# Mutating a minibinder against a mosquito Roadblock/LAMTOR2 protein

The target is a Roadblock/LAMTOR2 domain-containing protein from Culicidae, or possibly one domain of it.

Target sequence: MEPRTYFQRYLDDCFEKICATKLVKEATILNRFGVPVRSTFSEESISVQNSGLYESLLDKARVILHRLDPDDEVLIVRVKTINNEAVIATDPENQLVFITVQQPEP

Starting binder: MKSKEEREKEYEKRQEALYEFIESISEEEEDDGSGPAVLVIERDEDGRLTLTFSVKSNNDNFLENLEIILDAIDKFLEKN

Structure prediction before any mutation:
Amino acid sequence: MEPRTYFQRYLDDCFEKICATKLVKEATILNRFGVPVRSTFSEESISVQNSGLYESLLDKARVILHRLDPDDEVLIVRVKTINNEAVIATDPENQLVFITVQQPEP
Amino acid sequence: MKSKEEREKEYEKRQEALYEFIESISEEEEDDGSGPAVLVIERDEDGRLTLTFSVKSNNDNFLENLEIILDAIDKFLEKN
């Protein structure tokens, strides 16, 4: 059994914290290439399909905010629906994207 | 290089255009508050920008709701 790298421990720690939150239904961590490196989905095809949609949204959000202020960087994108709230948070220092789907607060 | 004042004025103009776009996609009848999408841009206490899209839909298929938002954004970007 190979020891985990510091980066792998960071990923595991982040994922454990996210999944420990009671409101969270689904969670995915994407790397800099948009590839899921941690996911609550058991099927890779679903994880890949969802990742593509979230990356498209993040890319478009960057375009919108760049037009407002070219020096700003998108850190959080939220999508609220009646039954769900998706949060797409960036960690630019580690080149990661955190995607959670949670129940809206009451 | 642009002055600080010029950058602030340009930012305000672009923000106003974005708010007009948001209102155009959010206009709906008052009674049920229905509307396909609402976009909110906020700056938190640390100065970070947060973009929030809200979709009023009973459809539990989150991906379909996300596609609606993506299409609205594409139309906005084509015009601006």
């Amino acid at each position: 059994m190979e020891p985990r790298t510091y980066f792998q421990r960071y990923l595991d720690d982040c994922f454990e914290k996210i999944c420990a939150t009671k409101l969270v239904k689904e969670a995915t961590i994407l790397n800099r290439f948009g590839v899921p490196v941690r996911s609550t989905f058991s099927e890779e095809s679903i994880s890949v399909q969802n990742s593509g949609l979230y990356e498209s949204l993040l890319d478009k959000a960057r375009v919108i905010l760049h037009r407002l202020d070219p020096d700003d960087e998108v850190l959080i994108v939220r999508v609220k629906t009646i039954n769900n709230e998706a949060v797409i948070a960036t960690d630019p220092e580690n080149q990661l994207v955190f995607i959670t789907v949670q129940q809206p607060e009451p | 290089m642009k002055s600080k004042e010029e950058r602030e004025k340009e930012y305000e103009k672009r923000q106003e255009a974005l708010y007009e776009f948001i209102e155009s996609i959010s206009e709906e009848e008052e009674d049920d508050g229905s509307g396909p999408a609402v976009l909110v841009i906020e700056r938190d206490e640390d100065g970070r920008l947060t973009l929030t899209f809200s979709v009023k839909s009973n459809n539990d298929n989150f991906l379909e709701n996300l596609e609606i938002i993506l299409d609205a954004i594409d139309k906005f970007l084509e015009k601006n």

All structures and mutation effects here are inferred from computer predictions, not measured.

## Round 1: leucine in place of Ile41, glutamine in place of Arg48, tyrosine in place of Leu51 and Leu63

These binder residues sit in the first strand (41), second strand (48, 51) and second helix (63), with no reliable contacts because the starting design has no convincing placement on the target. Consider this set, which tends to leave predicted binding alone. The placement stays uncertain, and the starting design is kept.

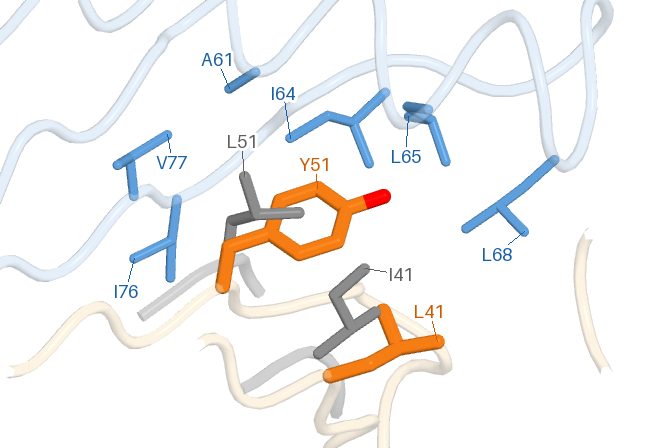
Binder Tyr51 and Leu41 (orange) in place of Leu51 and Ile41 (gray), with target residues (blue) including Ile64, Leu65 and Ile76. These views use one predicted model apiece and draw its polar contacts as dashes; the text follows the consensus of the predictions, so the two can differ.

## Round 2: leucine in place of Ser57, phenylalanine in place of Leu66, serine in place of Leu77

The binder's Ser57 is in a loop and both leucines are in its second helix, again without known partners. Here's the takeaway: predicted binding deteriorates. No trustworthy contacts emerge to explain why, and the mutations are dropped.

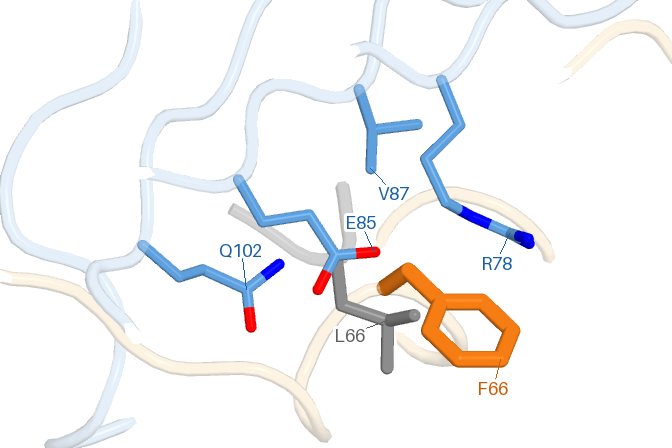
Phenylalanine in place of Leu66, with the old binder overlaid on the new pose, by target Arg78, Glu85, Val87 and Gln102.

## Round 3: methionine in place of Leu51, isoleucine in place of Phe53, tyrosine in place of Phe76

Two of these binder residues lie in the second strand and Phe76 in the second helix, none with established contacts. The trio probably improves binding, according to the model, and becomes the best design so far.

A defined interface appears. Met51 nestles against the target's Ala61, Ile64 and Leu65, and its backbone hydrogen-bonds to target Ile76 and Arg78. Ile53 continues the pairing with target Arg78 and Lys80, while Tyr76 grazes target Ile64 and Arg67. Flexible methionine and strand-favoring isoleucine plausibly help the binder extend the target's sheet, though neither is tested alone.

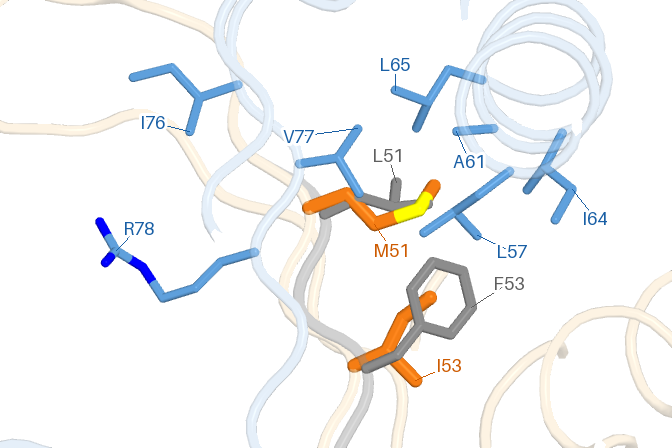
Methionine in place of Leu51 and isoleucine in place of Phe53, with target Ala61, Ile64, Leu65, Ile76 and Arg78.

## Round 4: tyrosine in place of Ser54, threonine in place of Val55, glutamine in place of Leu77

On the binder's pairing strand, Ser54 brushes target Lys80 and Val55 bonds to its backbone. Leu77 rests on target Val63. Consider these mutations, which tend to worsen predicted binding. The placement becomes unreliable, perhaps because two hydrophobic side chains turn polar, so they are discarded.

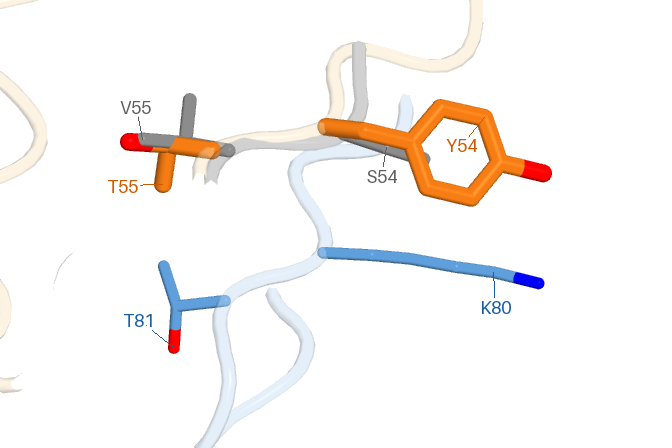
Threonine in place of Val55 and tyrosine in place of Ser54, with target Lys80 and Thr81.

## Round 5: glutamine in place of Arg14 and Ile41

Arg14, in the binder's first helix, leans on target Leu68 and hydrogen-bonds to its backbone. Ile41 touches target Leu65. The takeaway for this pair is that modelled binding deteriorates, and it is dropped. No clear pose survives, possibly because glutamine supplies neither arginine's charge nor isoleucine's greasy surface.

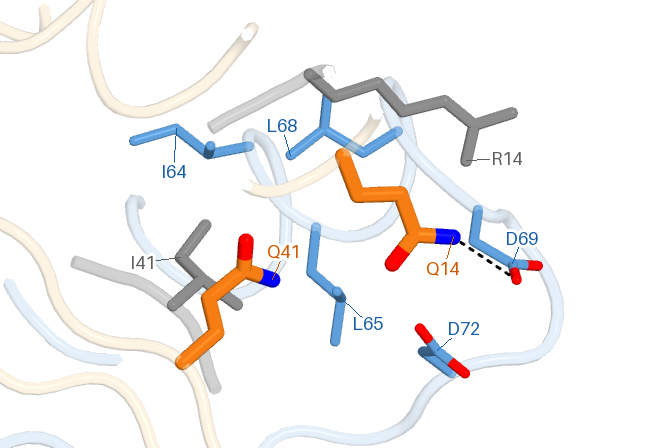
Glutamine in place of Arg14 and Ile41, with target Leu65, Leu68 and Asp69.

## Round 6: isoleucine in place of Lys56 and Leu66, glutamate in place of Asp74

The binder's loop residue Lys56 skims target Ile82. In the second helix, Leu66 covers target Leu53, Tyr54 and Leu57, and Asp74 forms a salt bridge with target Lys60. This set probably makes no difference to predicted binding and is not kept.

Ile56 has no stable partner, Ile66 meets target Tyr54 and Val79, and Glu74 retains the salt bridge. Preserving the chemistry at both helix positions seems to be enough.

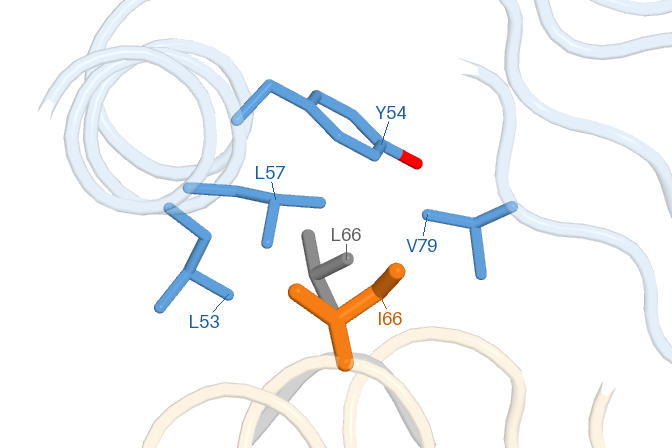
Isoleucine in place of Leu66, with target Leu53, Tyr54, Leu57 and Val79.

## Round 7: arginine in place of Ile41, valine in place of Thr50, serine in place of Asp60

The binder's Ile41 contacts target Leu65, strand residue Thr50 lies against target Ile76, and loop residue Asp60 hydrogen-bonds to target Asn83. Consider this combination, which tends to weaken computed binding. It has no dependable pose and is set aside. A charge beside the target's leucine could be costly, as could losing the loop's carboxylate.

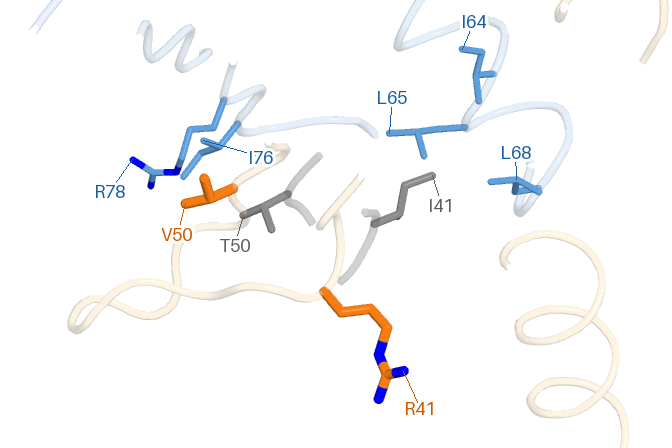
Arginine in place of Ile41 and valine in place of Thr50, overlaid on the earlier pose, with target Leu65, Ile76 and Arg78.

## Round 8: isoleucine in place of Leu49, leucine in place of Thr50, valine in place of Ile53, asparagine in place of Leu70

Along the binder's strand, Leu49 touches target Leu65 and Asp72 and pairs with target Leu75, Thr50 meets target Ile76, and Ile53 pairs with target Arg78 and Lys80. Helical Leu70 covers target Ser56, Leu57 and Lys60. Here's the takeaway: expected binding deteriorates, and the set is dropped. The pose is uncertain; polar asparagine on a packing face is one suspect among four.

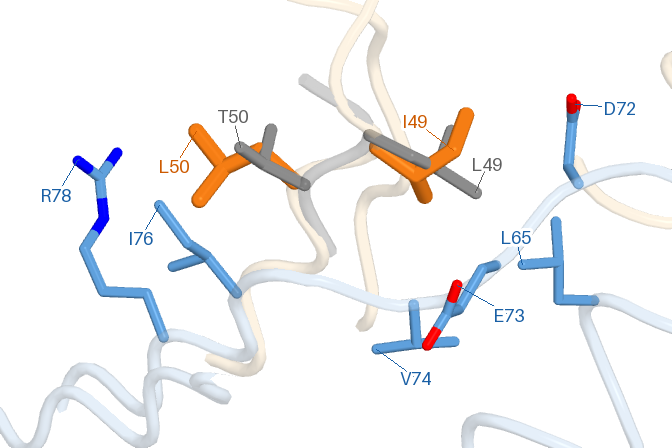
Isoleucine in place of Leu49 and leucine in place of Thr50, with target Leu65, Asp72 and Ile76.

## Round 9: phenylalanine in place of Arg43 and Leu77, glutamate in place of Asp60, aspartate in place of Asn65

The binder's Arg43, in the first strand, salt-bridges to target Asp72. Asp60, Asn65 and Leu77 contact target Asn83, Thr81 and Val63, respectively. These mutations probably impair binding in the model and are not kept. The binder no longer settles convincingly, and since phenylalanine cannot form a salt bridge, position 43 may contribute.

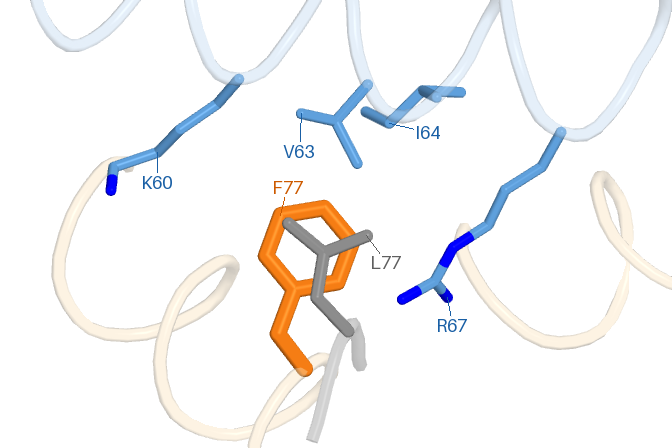
Phenylalanine in place of Leu77, with target Lys60, Val63, Ile64 and Arg67.

## Round 10: isoleucine in place of Thr52, phenylalanine in place of Leu66

The binder's Thr52 lies against target Arg78 and Lys80, and Leu66 against target Leu53, Tyr54 and Leu57. Consider this pair, which tends to worsen predicted binding and is discarded. The pose becomes doubtful. A rigid ring may crowd a site that accepts isoleucine, or the target's basic residues may prefer polar threonine.

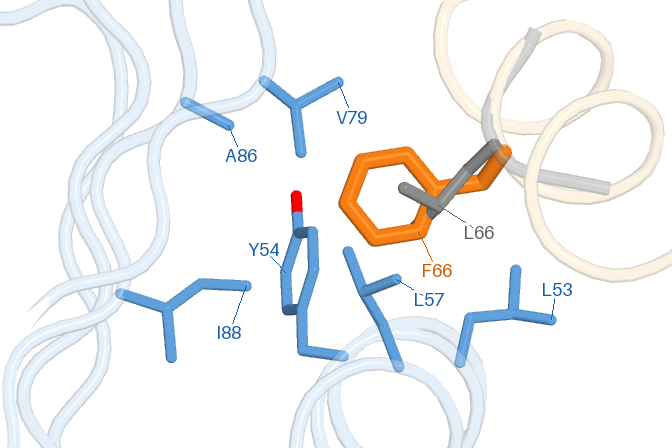
Phenylalanine in place of Leu66, with target Leu53, Tyr54, Leu57 and Val79.

## Round 11: glutamate in place of Arg7, alanine in place of Val55, isoleucine in place of Asp60

Arg7, in the binder's first helix, has no consistent partner, while Val55 and Asp60 hydrogen-bond to target Lys80 and Asn83. The takeaway is that modelled binding deteriorates sharply, with no reliable pose, and the set is dropped. Alanine favors strands less than valine does, and isoleucine's side chain cannot hydrogen-bond, so this end of the pairing may loosen.

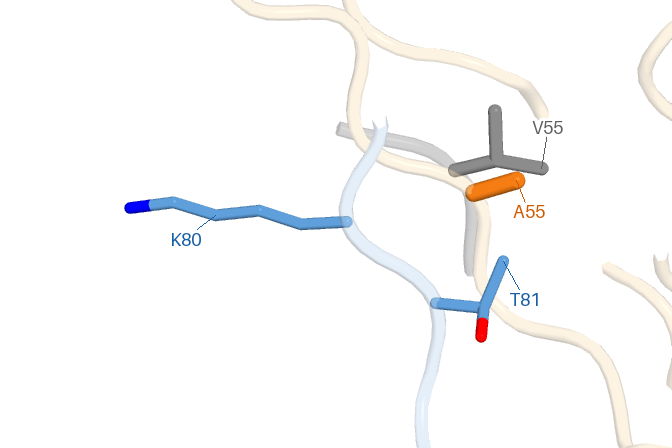
Alanine in place of Val55, with target Lys80 and Thr81.

## Round 12: lysine in place of Arg43, valine in place of Thr50, aspartate in place of Ser54

These binder residues respectively salt-bridge to target Asp72, rest on target Ile76 and graze target Lys80. The set probably impairs predicted binding and is left behind. Its placement is unclear. Lysine keeps the charge, so arginine's broader hydrogen-bonding head may matter, as may the hydroxyl of Thr50.

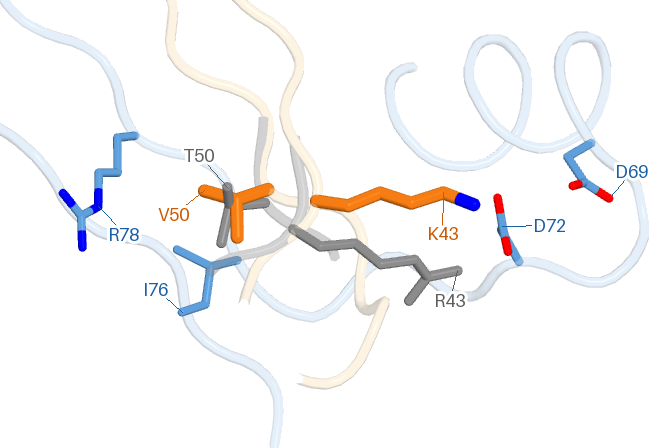
Lysine in place of Arg43 and valine in place of Thr50, with target Asp69, Asp72 and Ile76.

## Round 13: lysine in place of Arg43, tyrosine in place of Leu49, arginine in place of Thr50

The binder's Arg43 and Leu49 both reach target Asp72, with Leu49 also on target Leu65 and Thr50 on target Ile76. Consider these mutations, which tend to worsen computed binding and are not kept. Again no firm pose results. Two bulky neighbors might obstruct strand pairing, although the lysine clouds that reading.

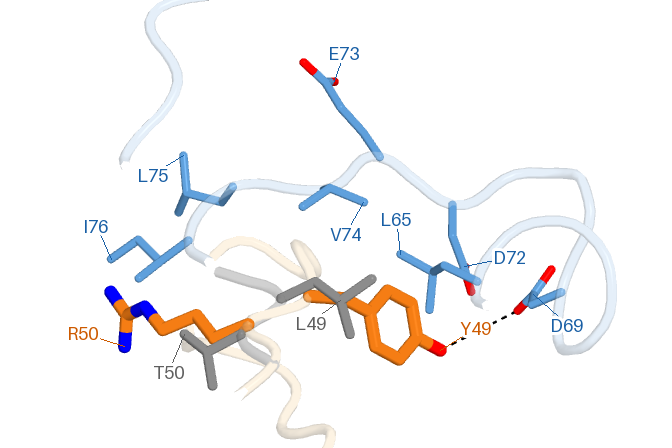
Tyrosine in place of Leu49 and arginine in place of Thr50, with target Leu65, Asp72, Leu75 and Ile76.

## Round 14: lysine in place of Arg14, glutamate in place of Leu39, valine in place of Ile41, methionine in place of Leu70

The binder's Arg14 contacts target Leu68, Ile41 target Leu65, and Leu70 target Ser56, Leu57 and Lys60. Leu39, in the first strand, has no regular partner. Here's the takeaway: predicted binding holds steady, and the best design so far stays.

Lys14 salt-bridges to target Asp69, Glu39 brushes target Lys80, and Val41 loses contact. Met70 keeps leucine's partners, as suits a similarly sized hydrophobe. Gains and losses appear to cancel.

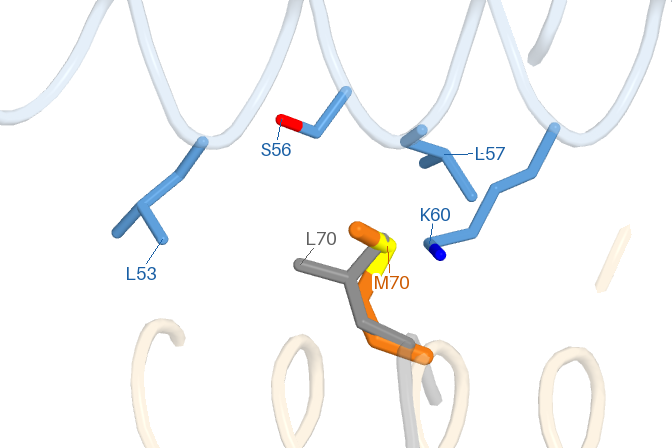
Methionine in place of Leu70, with target Leu53, Ser56, Leu57 and Lys60.

## Round 15: lysine in place of Arg7, histidine in place of Arg43, phenylalanine in place of Leu66

The binder's Arg7 makes no lasting contact, Arg43 bridges to target Asp72, and Leu66 covers target Leu53, Tyr54 and Leu57. This trio probably impairs binding severely, going by the prediction, and is dropped. The pose is unresolved. Mostly neutral histidine is a poor salt-bridge partner, and phenylalanine may again be too bulky.

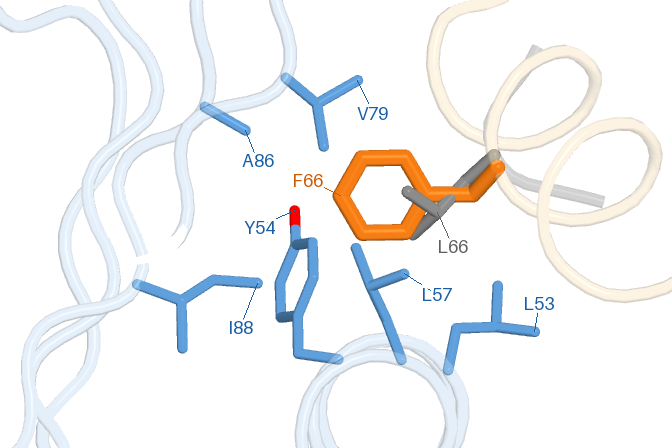
Phenylalanine in place of Leu66, with target Leu53, Tyr54, Leu57 and Val79.

## Round 16: arginine in place of Lys2, threonine in place of Leu49, leucine in place of Ile73

The binder's Lys2 has no steady partner. Leu49 touches target Leu65 and Asp72 and pairs with target Leu75, while helical Ile73 rests on target Lys60 and Ile64. Consider this set, which tends to improve predicted binding and becomes the best design so far.

Arg2 stays free and Leu73 keeps the same partners. Thr49 now makes backbone bonds to target Glu73, Leu75 and Ile76, binder Gly47 also pairs with target Glu73, and binder Leu77 gains target Lys60 and Ile64. Small, polar threonine may let the strands close further beside an acidic loop, though the credit is shared.

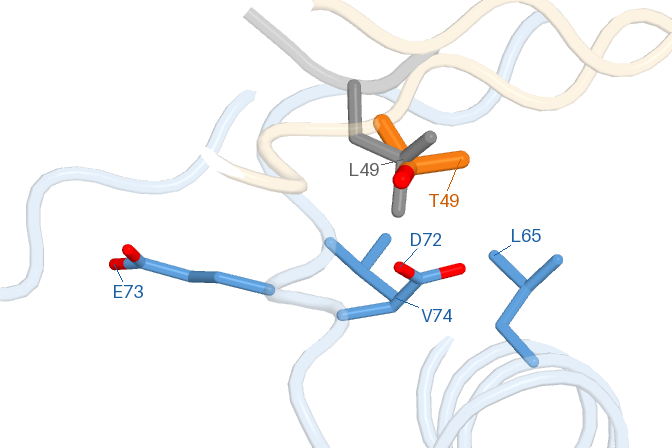
Threonine in place of Leu49, with target Leu65, Asp72, Glu73 and Val74.

## Round 17: arginine in place of Lys56, lysine in place of Ile69

The binder's Lys56 lightly touches target Ile82, and Ile69, in the second helix, grazes target Leu57 and Val79. The takeaway here is that modelled binding deteriorates greatly, so the pair is discarded.

Arg56 touches the same residue, but Lys69 finds no stable contact, and binder Ile41 and Gly47 lose their partners. A charge facing hydrophobic target residues is the likelier problem.

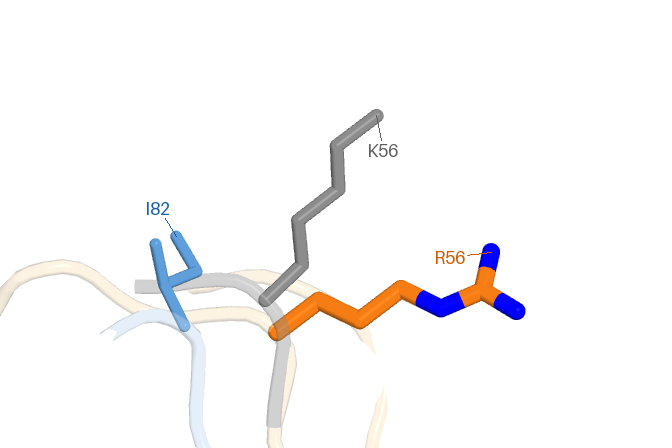
Arginine in place of Lys56, with target Ile82.

## Round 18: aspartate in place of Asn58, methionine in place of Phe62

The binder's loop residue Asn58 skims target Ile82, and helical Phe62 sits against target Tyr54, Val79, Thr81, Asn84 and Ala86. This pair probably improves predicted binding, and is carried forward.

Asp58 also brushes target Asn83, and Met62 keeps most of the ring's neighbors. Binder Ser57 gains a backbone bond to target Ile82, and Asp60 a hydrogen bond to target Asn84. Either the flexible methionine or the new aspartate may help the loop settle closer.

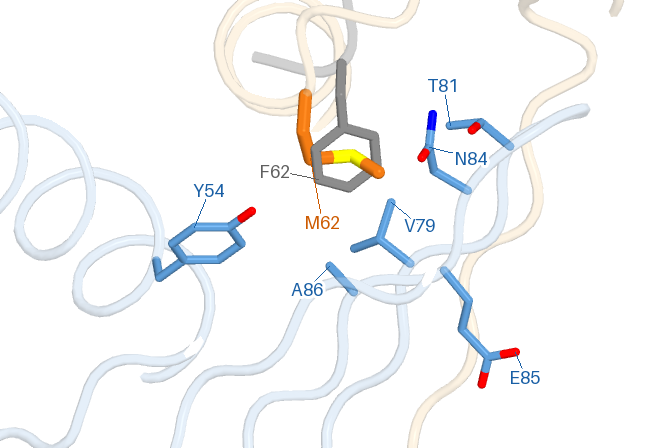
Methionine in place of Phe62, with target Tyr54, Val79, Thr81, Asn84 and Ala86.

## Round 19: lysine in place of Tyr19 and Asp71, asparagine in place of Ser54, isoleucine in place of Asn65

The binder's helical Tyr19 and Asp71 have no consistent partners, Ser54 grazes target Lys80, and Asn65 rests on target Thr81. Consider these mutations, which tend to improve computed binding and are kept.

The new residues have the same partners as the old, and binder Leu77 loses its hold on target Arg67, so contacts don't explain the gain. Isoleucine may simply suit the helix and the neighboring threonine's methyl group better.

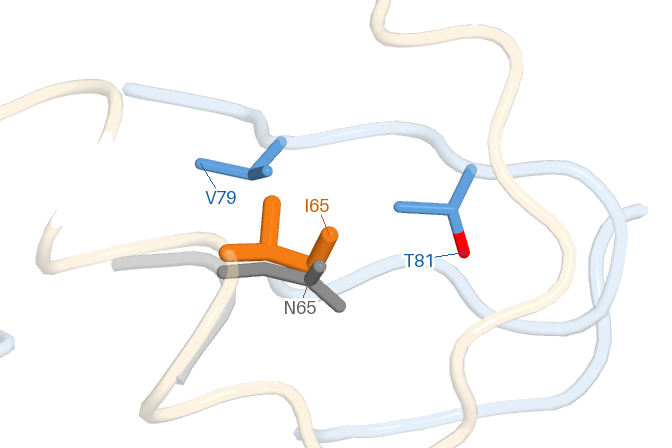
Isoleucine in place of Asn65, with target Val79 and Thr81.

## What the target wants

The best design overall combines rounds 3, 16, 18 and 19. It has a confidently modelled interface and is predicted to bind far better than the start.

Final binder: MRSKEEREKEYEKRQEALKEFIESISEEEEDDGSGPAVLVIERDEDGRTTMTINVKSDNDNMLEILEIILKALDKYLEKN

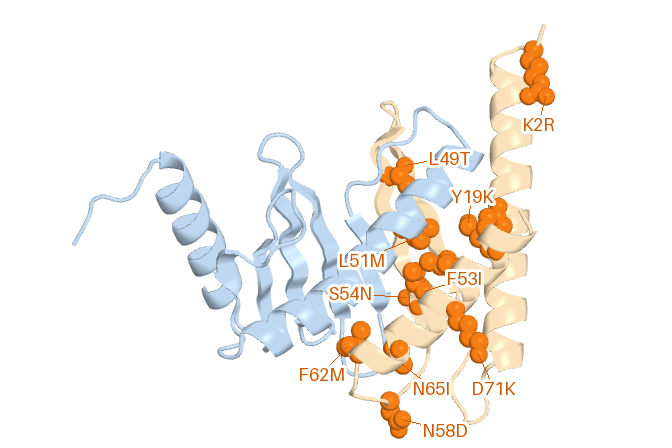
The final complex, with the target pale blue, the binder pale orange and side chains that differ from the start as orange spheres.

The predictions favor a binder strand, residues 47 to 55, whose backbone pairs with the target from Glu73 to Lys80. They favor threonines at binder positions 49, 50 and 52, methionine at 51 reaching target Ala61 and Leu65, and branched hydrophobes at 53 and 55. At one end, binder Arg43 salt-bridges to target Asp69 and Asp72; at the other, binder Asp60 hydrogen-bonds to target Asn83 and Asn84.

They also favor medium-sized, nonaromatic hydrophobes at binder positions 62, 65, 66, 69, 70, 73 and 77, covering target Leu53, Tyr54, Leu57, Ile64, Val79 and Thr81, with an acid at 74 for target Lys60. A basic residue at binder position 14 suits the region of target Leu68 and Asp69.

The predictions argue against phenylalanine at binder position 66, polar or charged side chains at 41, 69, 70 and 77, and replacing Arg43, Thr50, Val55 or Asp60. Every mutation comes with others, so these preferences remain inferences.